# Substitutions in a nanobody against a LuxR family regulator

The starting design was a 116-residue nanobody (VHH), modelled against a mostly helical surface of a LuxR family transcriptional regulator from Streptomycetaceae. The target sequence may represent just one domain of that protein.

Target: MVELQAGRREWFCALAWARVLGGQGREADAWETLAPYVATRWWTAVVAAAELLEGWGRIDEAIDLTRTGMEAGHPMALEAYTRLLARHGRAGEAFDLLVPHIHDWVLATALVDVASVAGRDE

Starting design: QVQLQESGGGLVQAGGSLRLSCVASGRIFDDDLMVWFRQAPGKERKFVAAIVRSMTSYAESVKGRFTISRDNAKNTVHLQMNSLKPEDTAVYYCHSFDPRIKAQYWGKGTQVTVSS

Computed backbone of the complex, before any changes:
């Protein structure tokens, strides 16, 4: 019996369904599927929803969503936020945000990746 | 295993300039994160400047006065320090991060002393 796993299955199913709906052009329905999870400010849901928004071309909304997760202090949200900034022409800002965190190898790796993106835009 | 060795430190009058060098025992790649830190007597080690690929960042206290650069052909990173102030007096450390293997390396440091 996997009652403790029920919430995780519900999330994975919701995310999978939202991705199907988005692929069909049903973005409002996809968002409605994820909205209850995003409302809890759970970083996994916030990052996943931001990736959907980015894929739909709603870049400013994706950035705003990940910014709120980053401001809540979660390290994974900072990584997602800075990589999103870099993908959309704000690599310099992302680089400066990551420098204080080079003691964390995940964030140091993100810093190198952000610099690589900036180099390709040159 | 990469070894880093700093040089170019010394005694200089305020307003003067110094150029620090950090030579690596192995190749420096564009994706290597190279950093200068400094540690004043009795203080914590503090960030000075970083470079990876063409991107650089500087501590606010040194912006406009210090320039970090790299010469991959010579496996060397430099810190050009202009308009030096007594508060720049510290041991300067070279640091590298290899993102491919998640390895960090530190040099032994070089002393910079700026007299009034």
């Amino acid at each position: 019996m996997v009652e403790l796993q029920a919430g995780r299955r519900e999330w994975f199913c919701a995310l999978a369904w939202a991705r199907v709906l988005g692929g069909q052009g049903r973005e409002a329905d996809a968002w409605e599927t994820l909205a209850p999870y995003v409302a809890t400010r759970w970083w996994t849901a916030v990052v996943a929803a931001a990736e959907l928004l980015e894929g739909w071309g709603r870049i400013d909304e994706a950035i705003d969503l990940t910014r709120t997760g980053m401001e809540a202090g979660h390290p994974m949200a900072l990584e997602a936020y800075t990589r999103l900034l870099a993908r959309h022409g704000r690599a310099g800002e992302a680089f400066d945000l990551l420098v204080p965190h080079i003691h964390d190898w995940v964030l140091a790796t993100a810093l190198v990746d952000v610099a690589s993106v900036a180099g390709r835009d040159e | 295993q990469v070894q880093l060795q700093e040089s170019g430190g010394g005694l200089v009058q305020a307003g003067g300039s110094l150029r620090l060098s950090c030579v690596a025992s192995g190749r420096i790649f564009d994706d290597d994160l190279m950093v200068w830190f400094r540690q004043a007597p009795g203080k914590e080690r503090k960030f000075v400047a970083a470079i990876v690929r063409s991107m650089t960042s500087y501590a606010e206290s040194v912006k406009g006065r210090f320039t970090i650069s790299r010469d991959n052909a010579k496996n060397t990173v430099h810190l050009q320090m202009n308009s030096l102030k007594p508060e720049d007096t510290a041991v300067y450390y070279c640091h590298s991060f290899d993102p491919r293997i998640k390895a960090q390396y530190w040099g032994k440091g070089t002393q910079v002393t700026v007299s009034s």

Numbering runs sequentially along each chain and follows no antibody scheme. In the binder's CDR1, D31 lay against target V112, L33 against target I102 and L111, and V35 against target I102. Framework residues F37 and F47 met target I102 and V99, respectively. In CDR2, V52, R53 and M55 together covered target F95, V112, A115, S116 and A118, while S54 and S57 formed hydrogen bonds to acidic target residues. In CDR3, F97, P99 and K102 reached target W105, A108 and V112.

All structures and outcomes here came from computation, and none from an assay.

Step 1. The substitution was S to Y at position 57, where the serine touched target F95 and hydrogen-bonded to target D96. The variant was a poorer predicted binder, so the starting sequence remained the working design. It could not be placed reliably on the target, which left the cause uncertain.

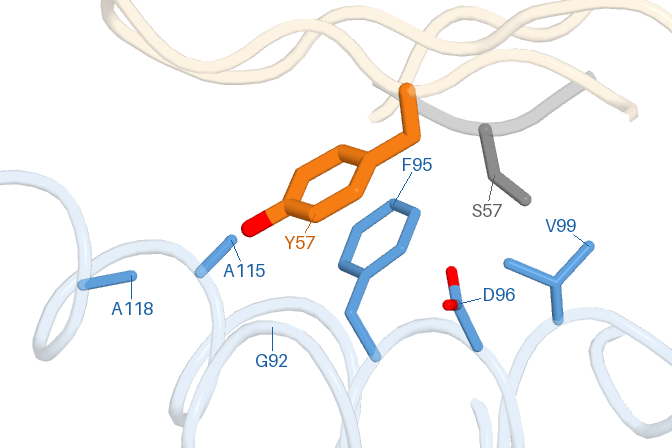
S to Y at position 57 near target F95, D96 and V99, with the old side chain gray, the new one orange and target residues blue. In every panel, a dashed line is a polar contact in that particular model; the text follows the consensus of the predictions, so the two can differ.

Step 2. D to F at position 31 was paired with S to K at position 54. The aspartate had rested on target V112, and the serine had hydrogen-bonded to target E122. Predicted binding was about the same, and neither substitution was kept. Binder F31 only grazed target V112, as K54 did target E122, suggesting that the original contacts at these positions contributed little.

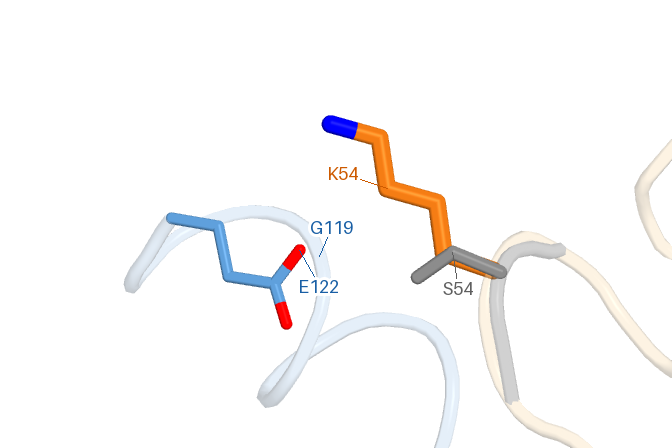
S to K at position 54, beside target G119 and E122.

Step 3. This step made L to T at position 33 and F to W at position 97. The leucine had contacted target I102 and L111, and the phenylalanine target W105 and A108. The pair underperformed in silico and was dropped. No reliable pose emerged. Threonine offers less nonpolar surface and tryptophan needs more room, so either might have disturbed the fit.

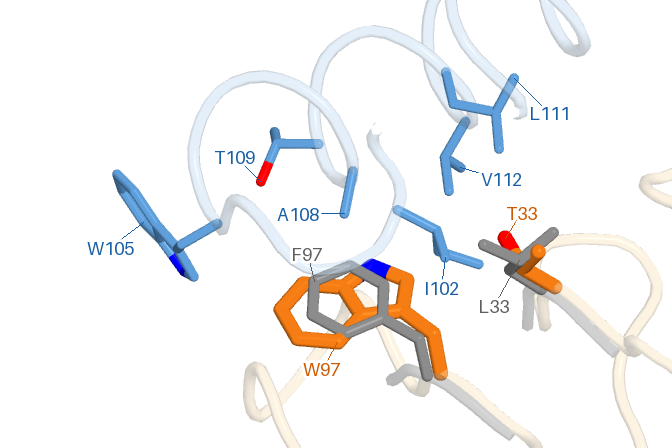
F to W at position 97 and L to T at position 33, with target I102, W105, A108 and L111.

Step 4. R to Y at position 53 came with A to Q at position 103. The CDR2 arginine had leaned on target S116, while the CDR3 alanine had no steady target contact. Predicted binding was stronger, and the variant became the working design. Binder Y53 spread across target V112, A115 and S116, Q103 made no steady contact, and binder D31 lost its packing against target V112. An aromatic ring plausibly suited this largely nonpolar helix face, although the two substitutions were not tested apart.

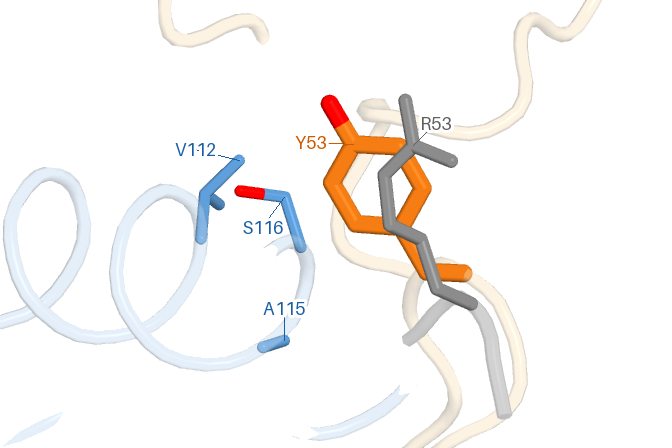
R to Y at position 53, facing target V112, A115 and S116.

Step 5. The substitutions were V to R at position 35 and S to A at position 57. In the working design, the valine touched target I102 and the serine now lay against target V99. Together they were predicted to be harmless, but were not carried forward. Binder R35 hydrogen-bonded to the backbone of target V99 and H101, and A57 met target F95 and V99. Binder F47 gained contact with target P100, while L33 lost target I102. The gains and losses may have cancelled out.

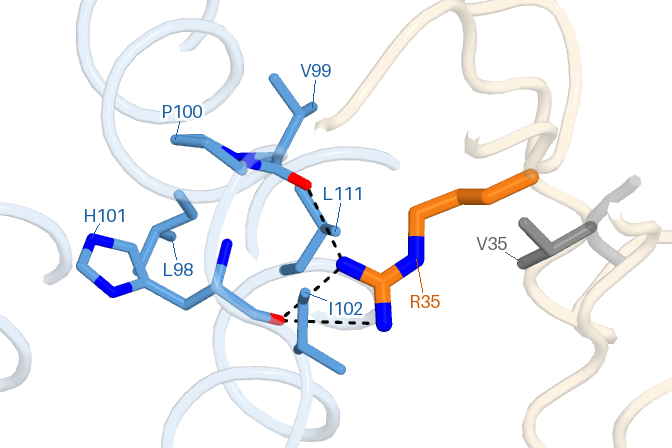
V to R at position 35, near target V99, P100, H101 and I102.

Step 6. F to I at position 97 replaced a CDR3 ring that sat against target W105, A108 and T109. The result was a better predicted binder and was adopted. Binder I97 contacted target I102 instead. Hydrogen bonds appeared from binder S57 to target D96 and from binder H95 to target H103, and binder P99 met target A108, though Y53 lost target V112. The smaller, branched side chain may have let the surrounding residues settle more favorably.

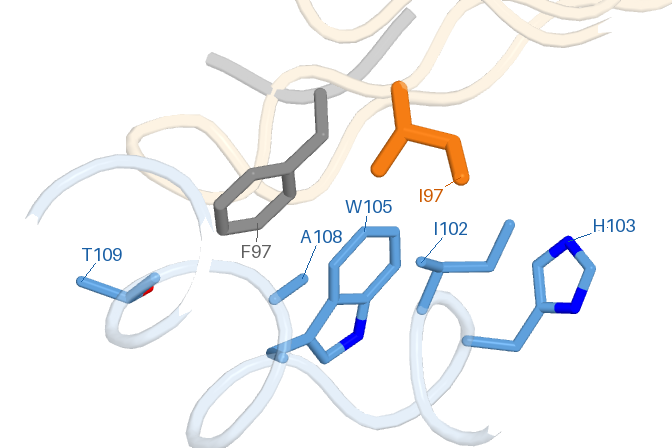
F to I at position 97, among target I102, H103, W105, A108 and T109.

Step 7. Two CDR2 residues changed, Y to L at position 53 and M to F at position 55. The tyrosine had covered target A115 and S116, and the methionine target F95, A115 and A118. Predicted binding was weaker, so the working design stood. Both new residues kept those partners, and F55 added target A91 and G92, but binder V52 lost target V112. The rigid ring may have shifted the loop, or leucine may have covered the helix less well. Reaching more target residues did not ensure a better fit.

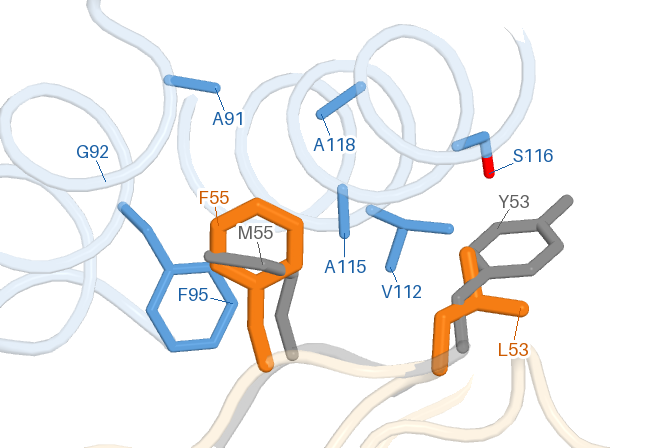
M to F at position 55 and Y to L at position 53, with target G92, F95, A115, S116 and A118.

Step 8. D to T at position 31 accompanied M to I at position 55. The aspartate by now only skimmed target V112, whereas the methionine lay on target F95, A115 and A118. The combination was predicted to be harmful and was discarded. The contacts were essentially unchanged and did not explain the result. One possibility was that flexible, unbranched methionine fitted this patch better than either isoleucine or phenylalanine.

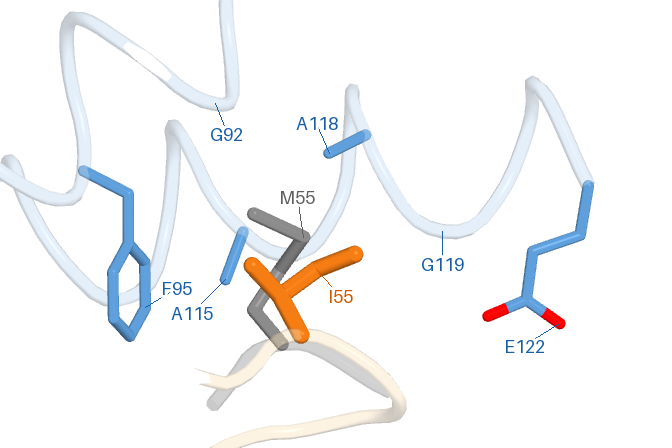
M to I at position 55, next to target F95, A115 and A118.

Step 9. S to L at position 57 was combined with P to R at position 99. The serine had touched target F95 and hydrogen-bonded to target D96, and the proline had rested on target A108 and T109. This was a far poorer predicted binder and was not kept. It had no dependable pose. Exchanging a compact, loop-stiffening proline for a long, charged residue could have disrupted CDR3, but the leucine's share was unknown.

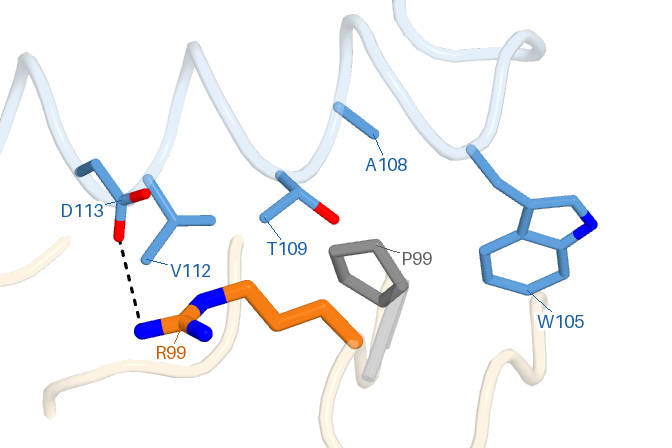
P to R at position 99, near target A108, T109 and V112.

Step 10. The next pair was S to Y at position 57 and R to Y at position 100. The serine contacted target F95 and D96, while the CDR3 arginine had no steady partner on the target. The variant outperformed the working design in silico and replaced it. Binder Y57 lay against target D96 and V99. Binder Y100 covered target T109 and V112 and hydrogen-bonded to target D113, and V52 gained target A115. Since Y57 alone had been unfavorable in step 1, the ring and hydroxyl of Y100 seemed the likelier source of the gain, though the background had changed in between.

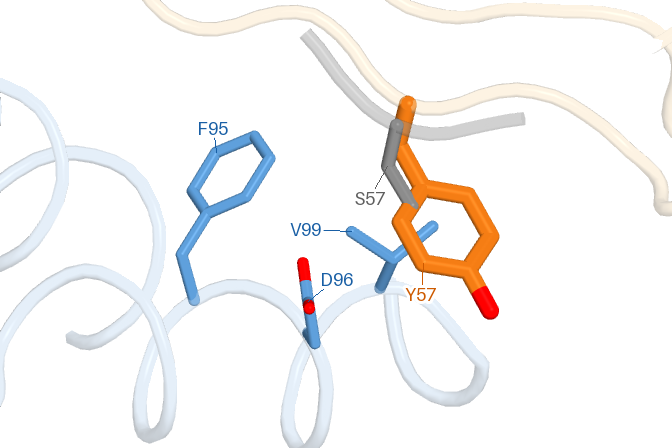
S to Y at position 57, with target F95, D96 and V99.

Step 11. Y to F at position 57 was tried with I to R at position 97. The tyrosine had met target D96 and V99, and the isoleucine target I102. Predicted binding was much weaker, and both were rejected. With no trustworthy pose, the reason could only be guessed. A charge beside nonpolar target I102 could have been costly, but loss of the tyrosine hydroxyl was not ruled out.

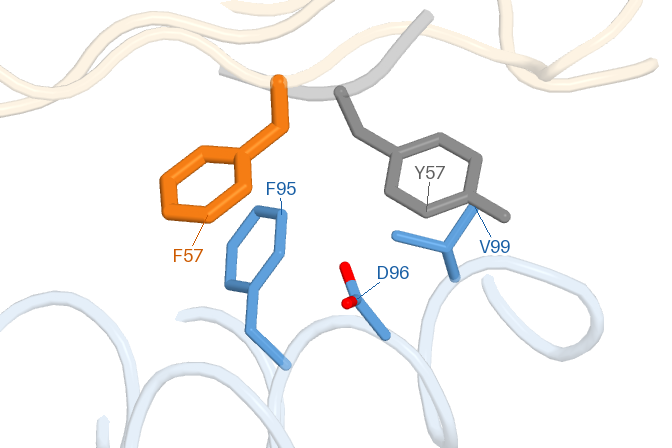
Y to F at position 57, beside target F95, D96 and V99.

Step 12. This step introduced S to G at position 54 and Y to H at position 100. The serine had just brushed target G119, while the tyrosine engaged target T109, V112 and D113. The variant underperformed badly in silico and was set aside. Neither new residue held a steady target contact, and binder F37 lost target H103. Losing the tyrosine's packing and hydrogen bond probably mattered, although glycine might also have loosened CDR2.

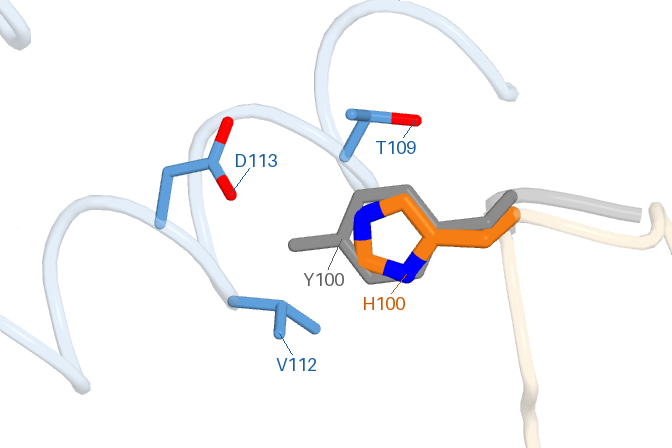
Y to H at position 100, with target T109, V112 and D113.

Step 13. K to L at position 102 altered a CDR3 residue that lay against target W105. This single substitution was predicted to be very harmful, so lysine stayed. The variant could not be positioned with confidence. Lysine can lay its long chain along a tryptophan and bring its positive charge near the ring, an arrangement that the shorter, neutral leucine probably could not reproduce.

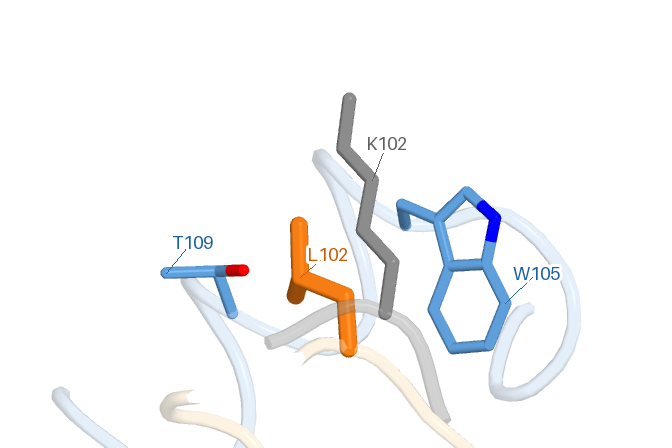
K to L at position 102 near target W105 and T109, with the variant laid onto the earlier design's pose.

Step 14. Y to H at position 57 changed the ring lying on target D96 and V99. Predicted binding hardly moved, and tyrosine was retained. Binder H57 kept both contacts and added a hydrogen bond to target D96. That bond may have offset the smaller ring, or gained little over bonding to water.

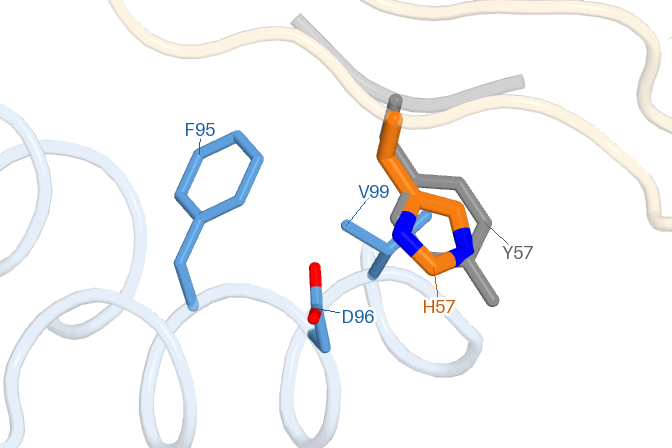
Y to H at position 57, facing target F95, D96 and V99.

Step 15. Y to K at position 57 was joined by I to F at position 97. The outgoing tyrosine touched target D96 and V99, and the isoleucine target I102. A much poorer predicted binder resulted, leaving the working design unchanged. Binder K57 formed a salt bridge with target D96 and touched target V99, while F97 returned to target W105 and A108. Binder F47 gained target I102, but H95 lost its hydrogen bond to target H103, and P99 lost target A108 and T109. This partly reversed step 6, suggesting that the larger ring displaced CDR3.

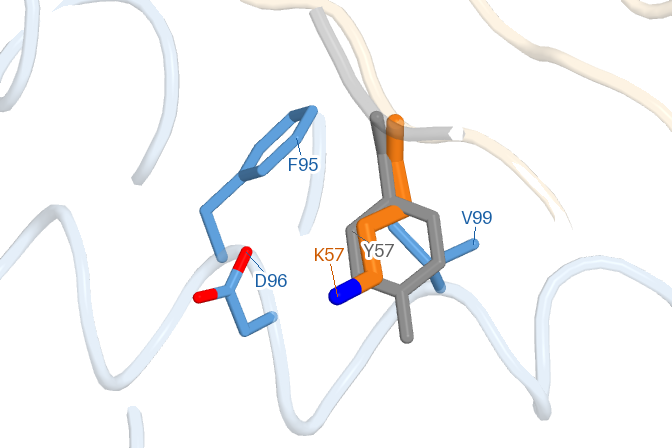
Y to K at position 57, near target F95, D96 and V99.

Step 16. Y to K at position 57 was then made alone, again replacing the ring against target D96 and V99. It was predicted to be harmless, though it was not adopted. The lysine kept both contacts and formed the salt bridge with target D96, perhaps compensating for the lost ring. The comparison pointed to phenylalanine at position 97 as the cause of the large loss in step 15.

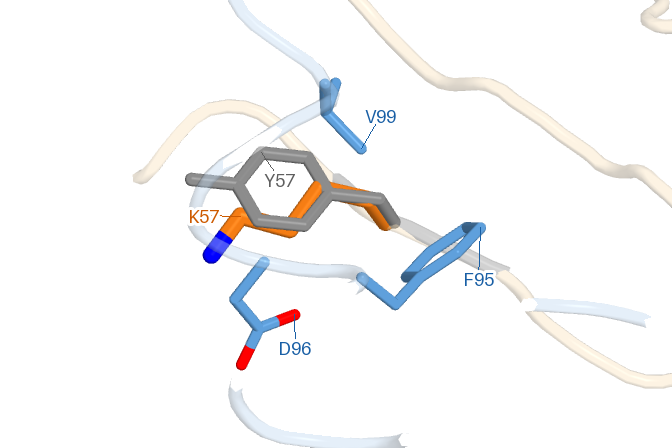
Y to K at position 57, shown with target F95, D96 and V99.

Step 17. Y to H at position 53 exchanged the residue covering target A115 and S116. The variant performed about as well in silico, and tyrosine remained. Binder H53 held the same partners, while D31 gained packing against target V112 and Y100 against target D113. A smaller flat ring apparently sufficed on this part of the helix.

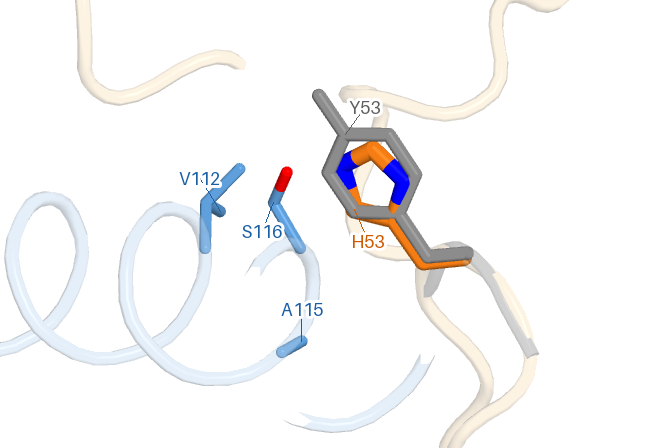
Y to H at position 53, beside target V112, A115 and S116.

Step 18. Y to R at position 57 was paired with Y to R at position 100. The first tyrosine had contacted target D96 and V99, and the second target T109, V112 and D113. Predicted binding was weaker, and the pair was dropped. Binder R57 made a salt bridge with target D96 and touched target V99, but R100 found no steady contact. Because lysine had been tolerated at position 57, the loss of Y100 was the more plausible cause.

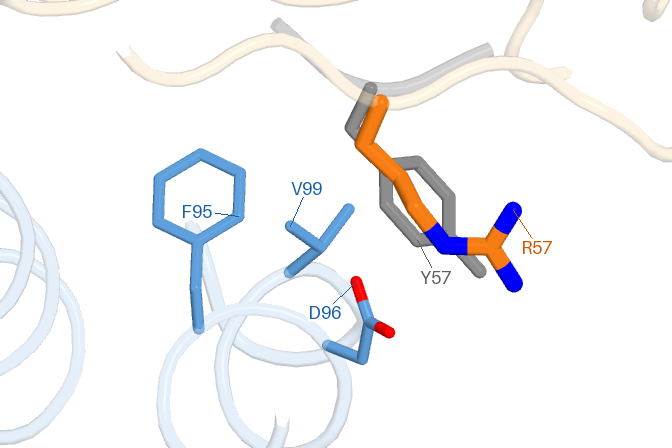
Y to R at position 57, next to target F95, D96 and V99.

The best design overall was the one from step 10. It carried R to Y at position 53, S to Y at position 57, F to I at position 97, R to Y at position 100 and A to Q at position 103. It was a far better predicted binder than the start, with moderate confidence in its modelled interface.

Final design: QVQLQESGGGLVQAGGSLRLSCVASGRIFDDDLMVWFRQAPGKERKFVAAIVYSMTYYAESVKGRFTISRDNAKNTVHLQMNSLKPEDTAVYYCHSIDPYIKQQYWGKGTQVTVSS

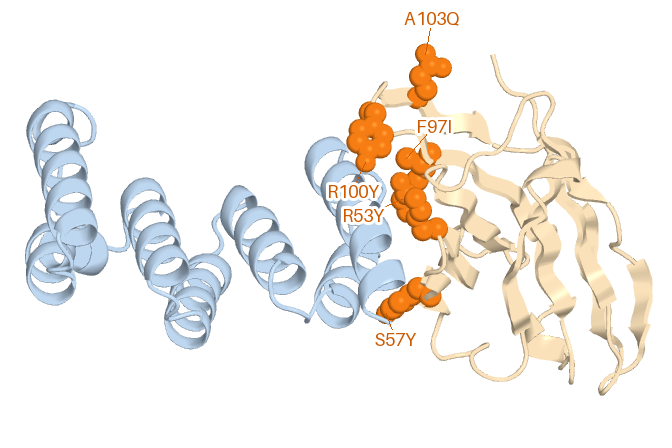
The whole final complex, with the target pale blue, the binder pale orange and the side chains that differ from the start as orange spheres.

The predictions favored a binder that covered the target's nonpolar surface around F95, V99, I102, L111, V112 and A115 with well-fitting side chains. Binder L33, V35, F37 and I97 gathered around target I102, F47 met target V99, and V52, Y53 and M55 surrounded target A115. The clearest preferences were in CDR3: isoleucine over phenylalanine at position 97, and lysine over leucine at position 102, beside target W105. Tyrosine at position 100, reaching target D113, also appeared valuable, as did P99 and M55, although the evidence for these binder residues came only from paired substitutions.

Position 53 accepted either tyrosine or histidine. In the final background, position 57 accepted tyrosine, histidine or lysine, and an added polar bond to target D96 brought no clear predicted gain. The predictions argued against bulky or charged residues at position 97 and leucine at position 102 and, less directly, against giving up the methionine at 55, the proline at 99 or the tyrosine at 100.